Client: The target is a DUF1488 family protein from Sphingomonas, and the binder is a 93-residue minibinder.
Target sequence: MAQGQIEIDNNSILDNIDAELVEFTAEVDGDDYEFAVQYDLLEALSGDRPDGDGVEMLNRFIDQVSDAALSALSRNSDANPIVVSEADLE
Starting binder sequence: SKEKRKLMIHALAAVVNQAYEFGREYGLKDPEILEKKVEEFVDEKLEEVKPYLSEEDFEALEEEVRSRARAIVKHFKKKYEEALEERKRELGQ

Co-folded model of the target and the binder:
């Protein structure tokens, strides 16, 4: 109950190449949030920086991204979007 | 309005994801075809959602959609130009 559960809207996931982010919306404990996952985070997970494959890469590491997103939400729940950085990987 | 916001987010994601698909298919072959295909899909998607949005919401969505699509086309045009430079360097050896 105290541990958040995240449900990502798969139809909302998009790559933002100019900002070097992958964006999505998700529901956490009944509330909707907008997240922006930094390319640095995806690079730390994969060993490669996204280059047109940010959405595929986010989906490949969805479990780790989900955990990091919950950590970032806990850290700064008032942000819009909630920026998920490499530091949120623990 | 939560439903309208989801419609707008889903439309934006559909355009962005399709533009990357076109980029992977056409970007290194013919960036002018890539640009035309992206613009046609943008026009089609925007027309599809227009009846469900206020004028203000539609104008905001159109601005963001076209800006994001243009950035993707630019990304693949840059990769095309880089591929041409690489080939010129190899042939010039």
């Amino acid at each position: 109950m105290a541990q958040g559960q995240i449900e990502i809207d798969n139809n909302s996931i998009l790559d933002n190449i100019d900002a070097e982010l992958v964006e999505f919306t998700a529901e956490v404990d009944g509330d909707d949030y907008e997240f922006a996952v930094q390319y640095d985070l995806l690079e730390a997970l994969s060993g490669d920086r996204p280059d047109g494959d940010g959405v595929e890469m986010l989906n490949r590491f969805i479990d780790q991204v989900s955990d990091a997103a919950l950590s970032a939400l806990s850290r700064n729940s008032d942000a819009n979007p909630i920026v998920v950085s490499e530091a949120d990987l623990e | 309005s939560k439903e309208k916001r989801k419609l707008m987010i889903h439309a934006l994601a559909a355009v962005v994801n399709q533009a990357y698909e076109f980029g992977r298919e056409y970007g290194l072959k013919d960036p002018e075809i890539l640009e035309k295909k992206v613009e046609e899909f943008v026009d089609e998607k925007l027309e599809e959602v227009k009846p469900y949005l206020s004028e203000e919401d539609f104008e905001a969505l159109e601005e963001e959609v076209r800006s994001r699509a243009r950035a993707i086309v630019k990304h693949f045009k840059k990769k095309y130009e880089e591929a041409l430079e690489e080939r010129k360097r190899e042939l010039g050896q």
All structures and outcomes discussed here are computed predictions, not laboratory measurements.

Client: Take p.Ala13Arg/p.Tyr20Phe, both in the binder's helix 1. How does this mutant compare with the starting design?

Consultant: It ranks worse, so the start remains the best design so far. Ala13 packs against the target's Ser12 and Leu14. Arg13 instead hydrogen-bonds to Asn11 and to the backbone of Asn10 and Ile13, losing the Leu14 contact. Phe20 still packs on the target's Asp15 and Gly52 and adds Ile17. Perhaps a long, charged side chain suits the spot beside Leu14 poorly.

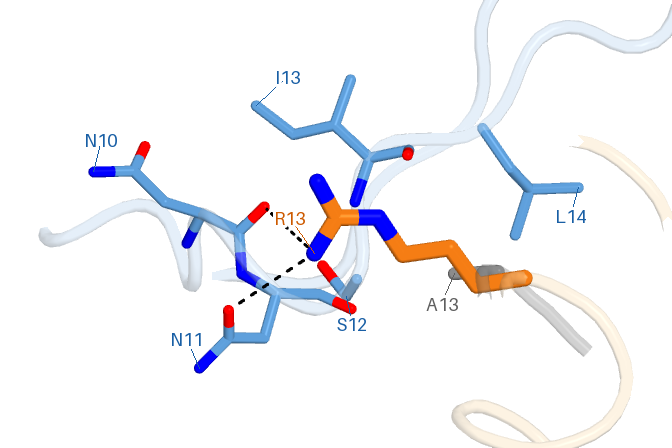
p.Ala13Arg near target residues Asn10 to Leu14, with the old side chain gray, the new one orange and the target blue. Each close-up shows one of several predicted models, with close polar atoms joined by dashes; the text follows the consensus of the predictions, so the two can differ.

Client: And p.Ile9Met/p.Leu12Val, also in helix 1?

Consultant: This mutant is predicted to bind much worse and is dropped. Ile9 packs on the target's Ser12, but Met9 holds no lasting contact. Val12 keeps Leu12's packing on the target's Leu14, though as a smaller side chain it may fill that space less well.

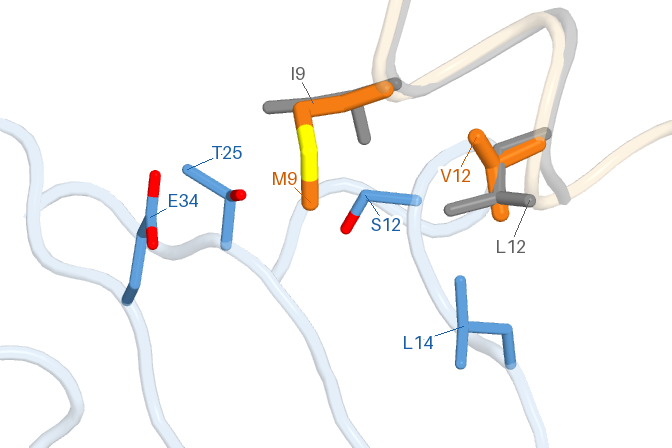
p.Ile9Met and p.Leu12Val, with target residues Ser12, Leu14, Thr25 and Glu34.

Client: What if p.Ile9Met comes with p.Val16Ile in helix 1 and p.Lys79Ala in helix 3?

Consultant: Predicted affinity is much lower, and the start stays in place. Met9 now packs on the target's Ser12 and Thr25, and Ile16 keeps Val16's contact with Leu14. The visible loss is at position 79, where Lys79 forms a salt bridge with the target's Asp51 and alanine, being uncharged, cannot. That probably contributes, but the three mutations are not separated.

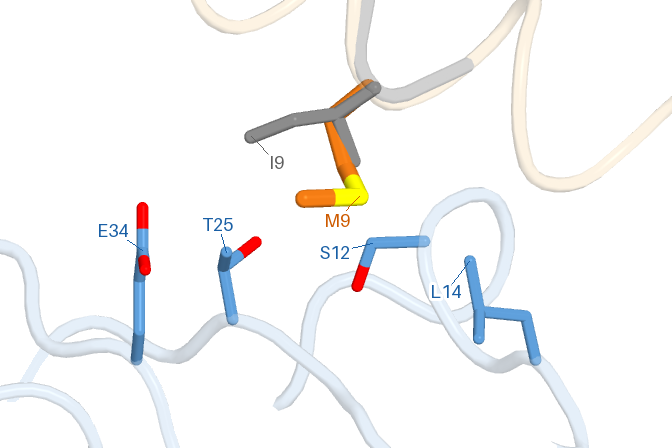
p.Ile9Met, with target residues Ser12, Leu14, Thr25 and Glu34.

Client: Next is p.Arg5Asn/p.Lys6Glu/p.Arg24Thr, all in helix 1.

Consultant: The combination is computed to be unfavorable and is not kept. Arg5 loses its salt bridge to the target's Glu34, and Arg24 its hydrogen bond to the backbone of Gly52. Lys6 only grazes the target's Asp9, whereas Glu6 brings a second negative charge near it. Removing positive charge beside an acidic surface is a likely reason.

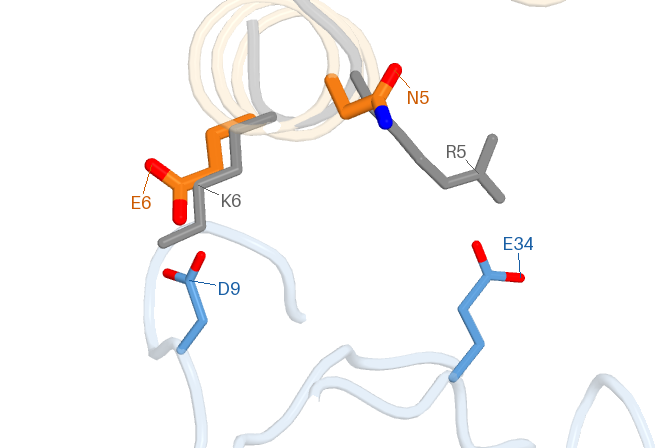
p.Arg5Asn and p.Lys6Glu, with target residues Asp9 and Glu34.

Client: Does p.Arg5Ser/p.Leu12Met fare any differently?

Consultant: It also ranks worse than the best design so far, still the start. Ser5 cannot replace Arg5's salt bridge with the target's Glu34, while Met12 still packs on Leu14. The lost charge pair is the clearer explanation, though Met12 may play a part.

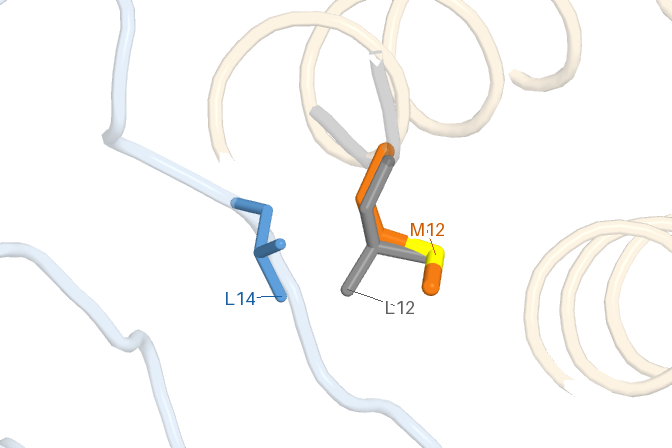
p.Leu12Met beside the target's Leu14.

Client: Consider p.Ala13Phe in helix 1 with p.Lys79Arg in helix 3.

Consultant: The pair is expected to hurt badly, and neither mutation is carried forward. Phe13 packs on the target's Asn11, Ser12 and Leu14, more than Ala13 does, but the binder's His10 loses its packing on Asp9. Arg79 keeps the positive charge yet only brushes Asp51, without Lys79's salt bridge. Phenylalanine's bulk may disturb the neighboring contacts.

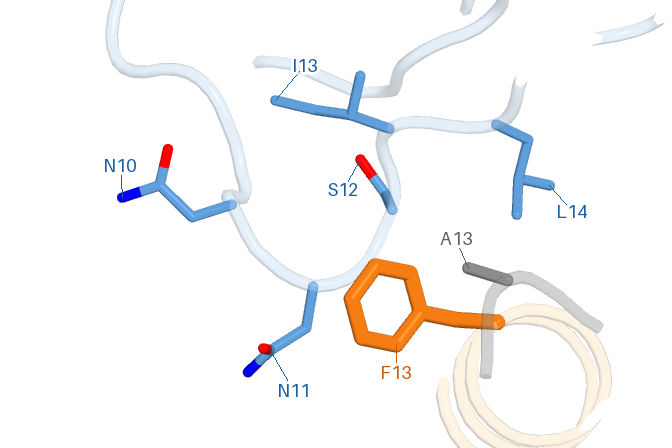
p.Ala13Phe, with target residues Asn10 to Leu14.

Client: How about p.Ala13Ser/p.Asn17Ser/p.Arg24Lys, again all in helix 1?

Consultant: This mutant ranks worse, leaving the start as the reference. Ser13 hydrogen-bonds to the backbone of the target's Asn11 and Ile13 but gives up packing on Leu14. Asn17 hydrogen-bonds to the backbone of Ile13; Ser17 makes no steady contact, plausibly because it is shorter. Lys24 lacks Arg24's hydrogen bond to Gly52 and lies only lightly against Glu56.

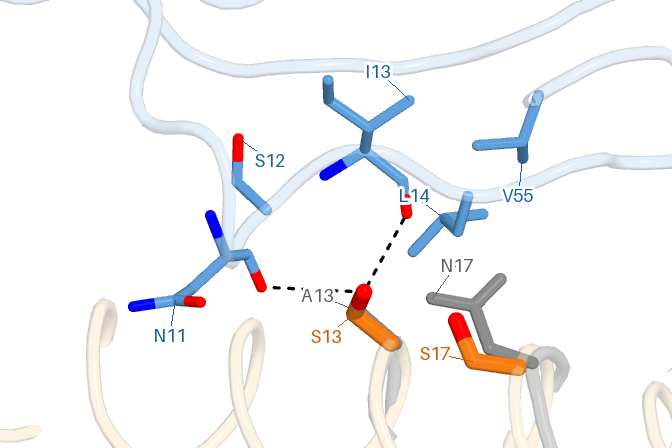
p.Ala13Ser and p.Asn17Ser, with target residues Asn11 to Leu14 and Val55.

Client: What does p.Ile9Arg/p.Arg24Lys/p.Ala83Glu do, the last of these being in helix 3?

Consultant: Its rank is essentially unchanged, so the start is retained. Arg9 gains a salt bridge with the target's Glu23 and contacts with Ser12, Leu14 and Thr25, but the binder's Arg5 loses its bridge to Glu34. Lys24 touches Gly52 and Glu56 only lightly, and position 83 is clear of the target before and after. One charge pair may simply offset the other.

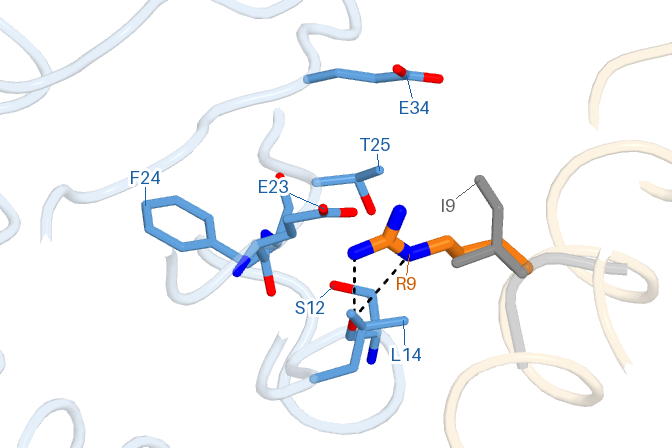
p.Ile9Arg, with target residues Ser12, Leu14, Glu23, Phe24, Thr25 and Glu34.

Client: Then p.Lys2Phe/p.Leu12Asp, both in helix 1.

Consultant: Predicted affinity falls sharply, and the mutant is set aside. In the starting design, Lys2 forms a salt bridge with the target's Asp32 and Leu12 packs on Leu14. The model cannot place this mutant reliably, so its new contacts are unreadable. A charged aspartate facing a leucine is a plausible problem.

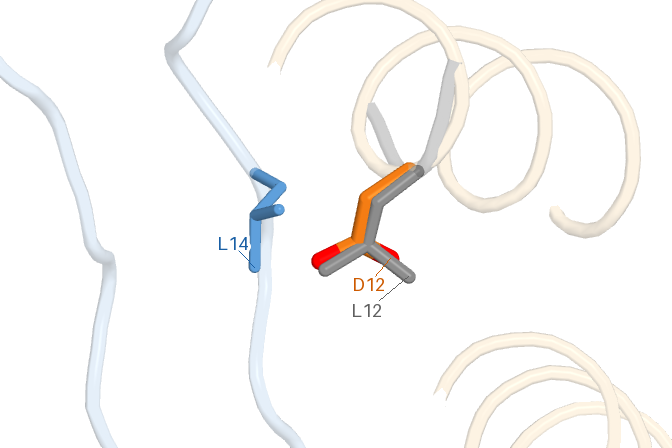
p.Leu12Asp laid onto the earlier design's pose, beside the target's Leu14.

Client: Try p.Arg24Lys in helix 1 with p.Lys88Arg in helix 3.

Consultant: This mutant ranks better and becomes the best design so far, so Lys24 and Arg88 are both carried forward. Arg24's hydrogen bond to the target's Gly52 backbone gives way to a salt bridge between Lys24 and Glu56. Position 88 touches nothing on the target in either version. The new charge pair may explain the gain, but p.Lys88Arg is not tested alone.

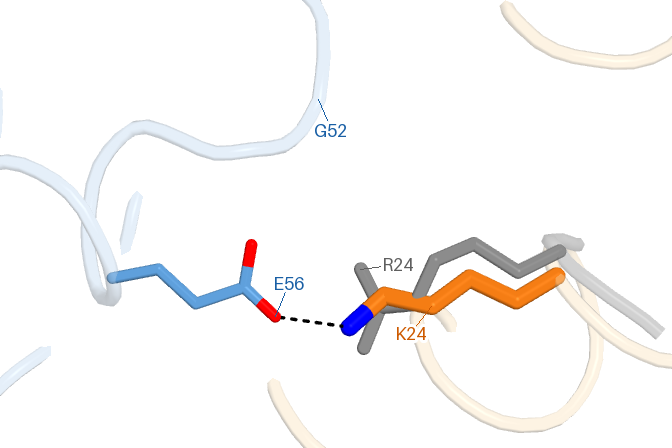
p.Arg24Lys, with target residues Gly52 and Glu56.

Client: On that background, what about p.Ile9Ser in helix 1 and p.His75Arg in helix 3?

Consultant: The pair is predicted to bind much worse, and the best design so far stands. There, Ile9 packs on the target's Ser12 and Thr25, and His75 on Ile17 and Asp51. With no trustworthy placement for the mutant, the effects cannot be divided, though small, polar Ser9 probably packs less well.

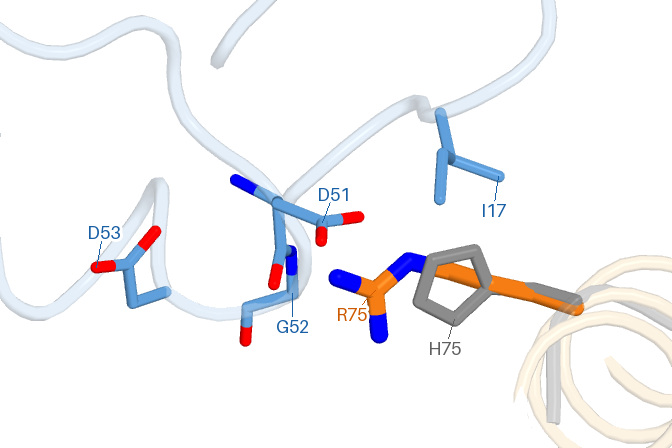
p.His75Arg laid onto the earlier design's pose, with target residues Ile17, Asp51, Gly52 and Asp53.

Client: And p.His10Asn/p.Tyr20Glu, both in helix 1?

Consultant: It ranks about level, so neither mutation is adopted. His10 hydrogen-bonds to the target's Asp9 and packs on Asn11 and Ser12; Asn10 keeps only Asn11. Glu20 still packs on Asp15 and Gly52 despite sharing Asp15's negative charge. Elsewhere the binder's Val16, His75 and Lys79 gain contacts with Asp15 or Asp51, which may balance the losses.

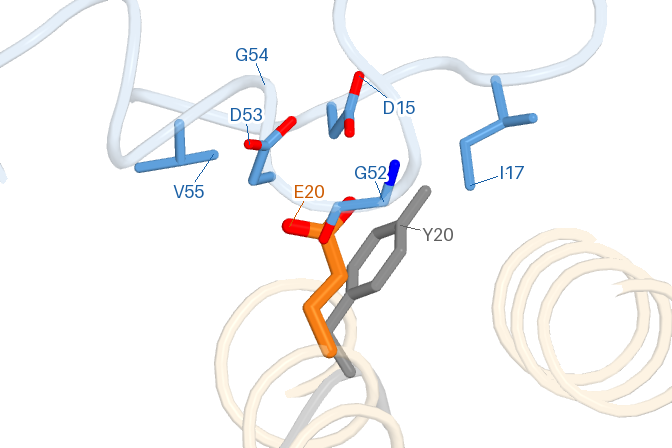
p.Tyr20Glu, with target residues Asp15, Ile17 and Gly52 to Val55.

Client: Now p.Leu12Phe in helix 1 with p.Lys79Tyr in helix 3.

Consultant: The change is computed to be strongly unfavorable and is rejected. Phe12 still packs on the target's Leu14, but Tyr79 loses Lys79's salt bridge with Asp51. The binder's Arg68 also loses its contacts with Asn16 and Glu23. Lost charge pairing probably outweighs the hydrogen bond that Lys24 gains to Gly52.

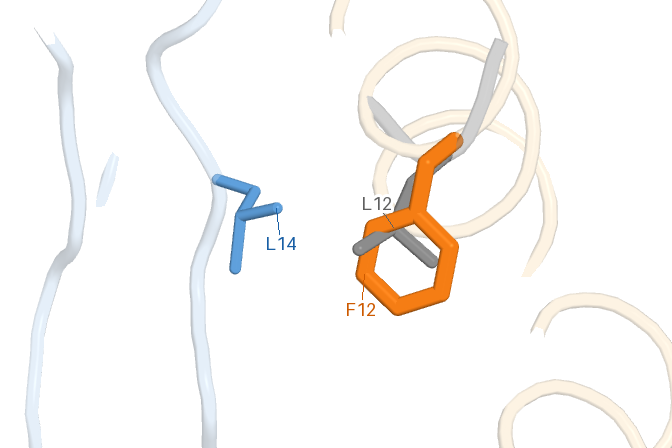
p.Leu12Phe beside the target's Leu14.

Client: What happens with p.Lys2Arg/p.Lys24Met in helix 1?

Consultant: The mutant ranks worse, and Lys2 and Lys24 stay. Arg2 preserves the salt bridge with the target's Asp32. Met24 is uncharged and loses the one with Glu56, which is the likelier cause. The binder's His75 also stops packing on Asp51.

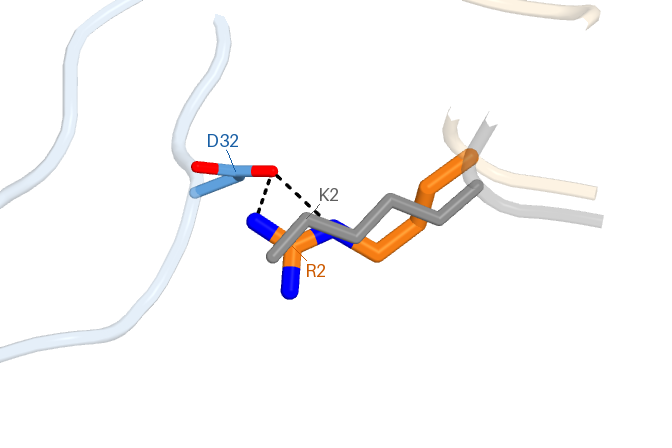
p.Lys2Arg beside the target's Asp32.

Client: Next, p.Arg5Asn/p.Lys24Asn in helix 1 with p.Ala71Leu in helix 3.

Consultant: Predicted affinity is lower, so nothing is carried forward. Asn5 and Asn24 give up salt bridges to the target's Glu34 and Glu56, and the binder's Arg68 loses its bridge to Glu23. Leu71 only skims Asp18, where Ala71 lightly meets Ile17 as well. Reduced charge pairing fits the result.

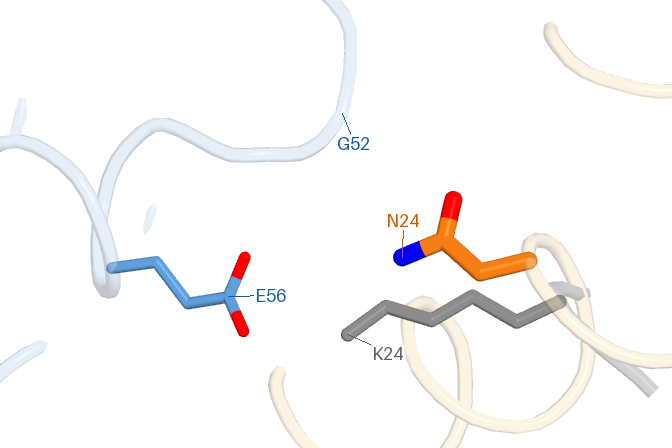
p.Lys24Asn, with target residues Gly52 and Glu56.

Client: How does p.Tyr20Gln in helix 1 do alongside p.Ala71Ser/p.His75Phe in helix 3?

Consultant: It ranks far better, and all three mutations enter the new best design so far. Gln20 swaps Tyr20's packing for a hydrogen bond to the target's Asp15. Ser71 hydrogen-bonds to Asp18, and Phe75 packs on Ile17, Asp51 and Gly52, one residue more than His75. Better-matched polar and aromatic contacts may be responsible, but no single mutation can claim the gain.

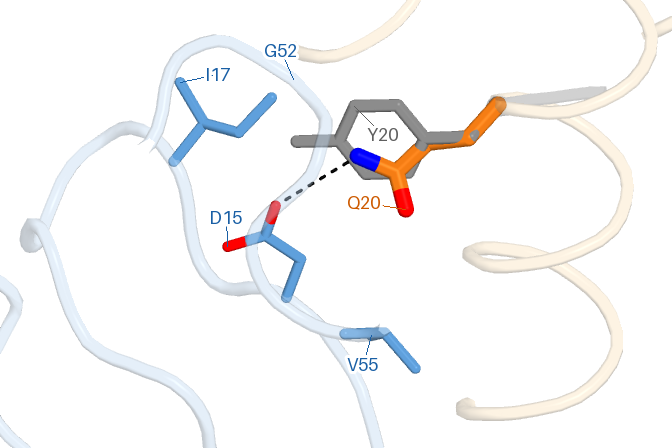
p.Tyr20Gln, with target residues Asp15, Ile17, Gly52 and Val55.

Client: Then p.Glu64Leu/p.Phe76Tyr, both in helix 3?

Consultant: This mutant is predicted to bind better, so Leu64 and Tyr76 join the best design so far. The contacts hardly explain it: position 64 stays clear of the target, and Tyr76 merely grazes Gly52, which Phe76 does not reach.

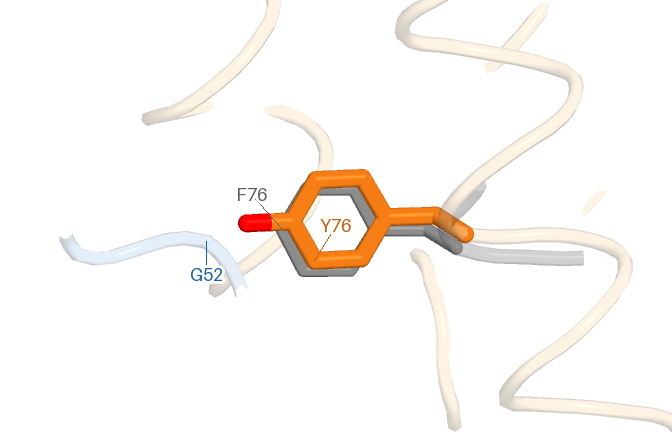
p.Phe76Tyr beside the target's Gly52.

Client: And p.Arg68Ile/p.Phe75Ile in helix 3?

Consultant: The pair is expected to hurt severely, and Arg68 and Phe75 remain. Arg68 forms a salt bridge with the target's Glu23, while Phe75 packs on Ile17, Asp51 and Gly52. The mutant has no dependable predicted placement, but isoleucine can supply neither the charge nor the aromatic ring.

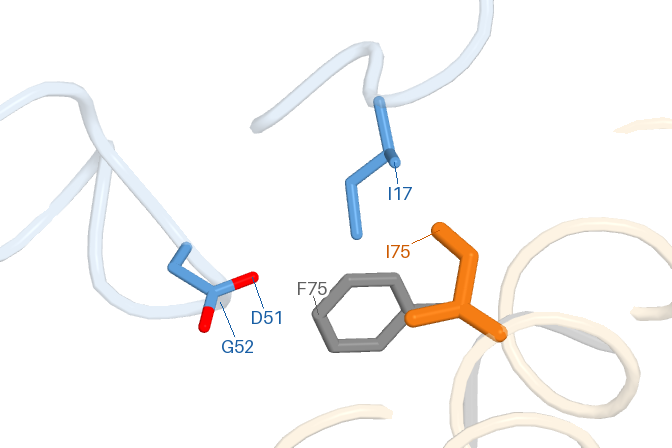
p.Phe75Ile laid onto the earlier design's pose, with target residues Ile17, Asp51 and Gly52.

Client: What about p.Ile9Asn/p.His10Ser in helix 1?

Consultant: It ranks much worse, and the best design so far is unchanged. Ile9 packs on the target's Ser12 and Thr25; His10 hydrogen-bonds to Asp9 and packs on Asn11 and Ser12. The mutant's own contacts cannot be read with confidence. Losing greasy bulk at position 9 may matter, but the two mutations are not separated.

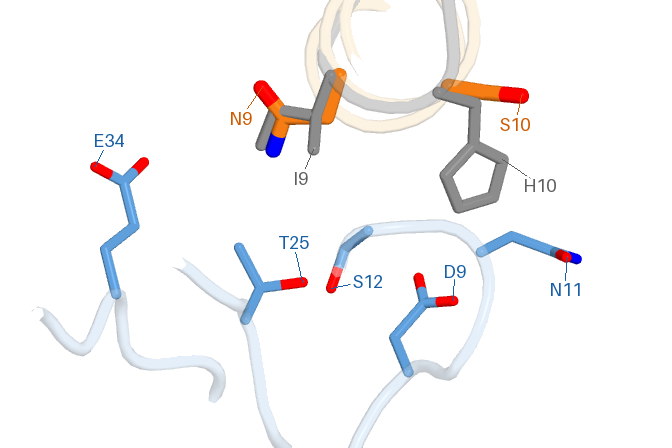
p.Ile9Asn and p.His10Ser laid onto the earlier design's pose, with target residues Asp9, Asn11, Ser12, Thr25 and Glu34.

Client: Which design ends up on top?

Consultant: The one carrying p.Tyr20Gln/p.Arg24Lys/p.Glu64Leu/p.Ala71Ser/p.His75Phe/p.Phe76Tyr/p.Lys88Arg, which ranks far better than the start.
Final binder sequence: SKEKRKLMIHALAAVVNQAQEFGKEYGLKDPEILEKKVEEFVDEKLEEVKPYLSEEDFEALEELVRSRARSIVKFYKKKYEEALEERRRELGQ

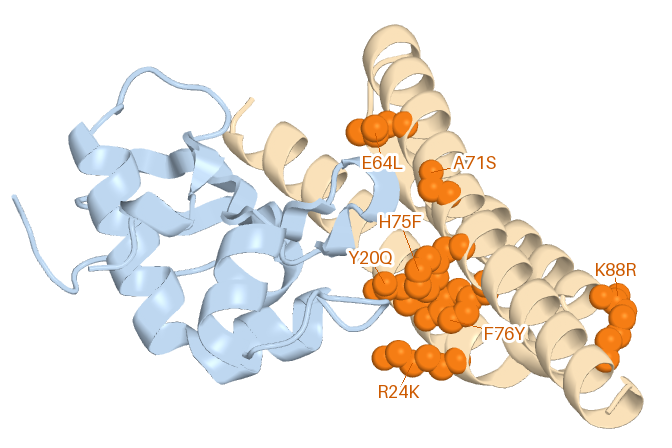
The whole final complex, with the target pale blue, the binder pale orange and the side chains that differ from the start as orange spheres.

Client: So what does this target want from a binder?

Consultant: The predictions favor positive charge facing its acidic residues: Lys2 toward Asp32, Lys24 toward Glu56, Arg68 toward Glu23 and Lys79 toward Asp51. Charge alone is not enough at 79, since the mutant with arginine there also ranks worse. Arg5 is less certain: mutants that replace it rank worse, yet its bridge to Glu34 is absent from the final model.

Along helix 1, they favor Ile9, Leu12 and Val16 for packing around Ser12, Leu14 and Thr25, with small Ala13 between them. Every substitute tried at 12 or 13 sits in a losing mutant; at 9, only arginine holds level. Asn17 suits the Ile13 backbone, and His10 suits Asp9, although asparagine at 10 appears in a mutant that ranks level.

Gln20, Ser71 and Phe75 look like a good set for Asp15, Asp18 and the Ile17–Gly52 area, but they are only tested together. What to avoid is losing the charge pairs, placing aspartate against Leu14, or trading Phe75 for isoleucine. Most of these mutations are tested in combination, so each lesson is a lead rather than a rule.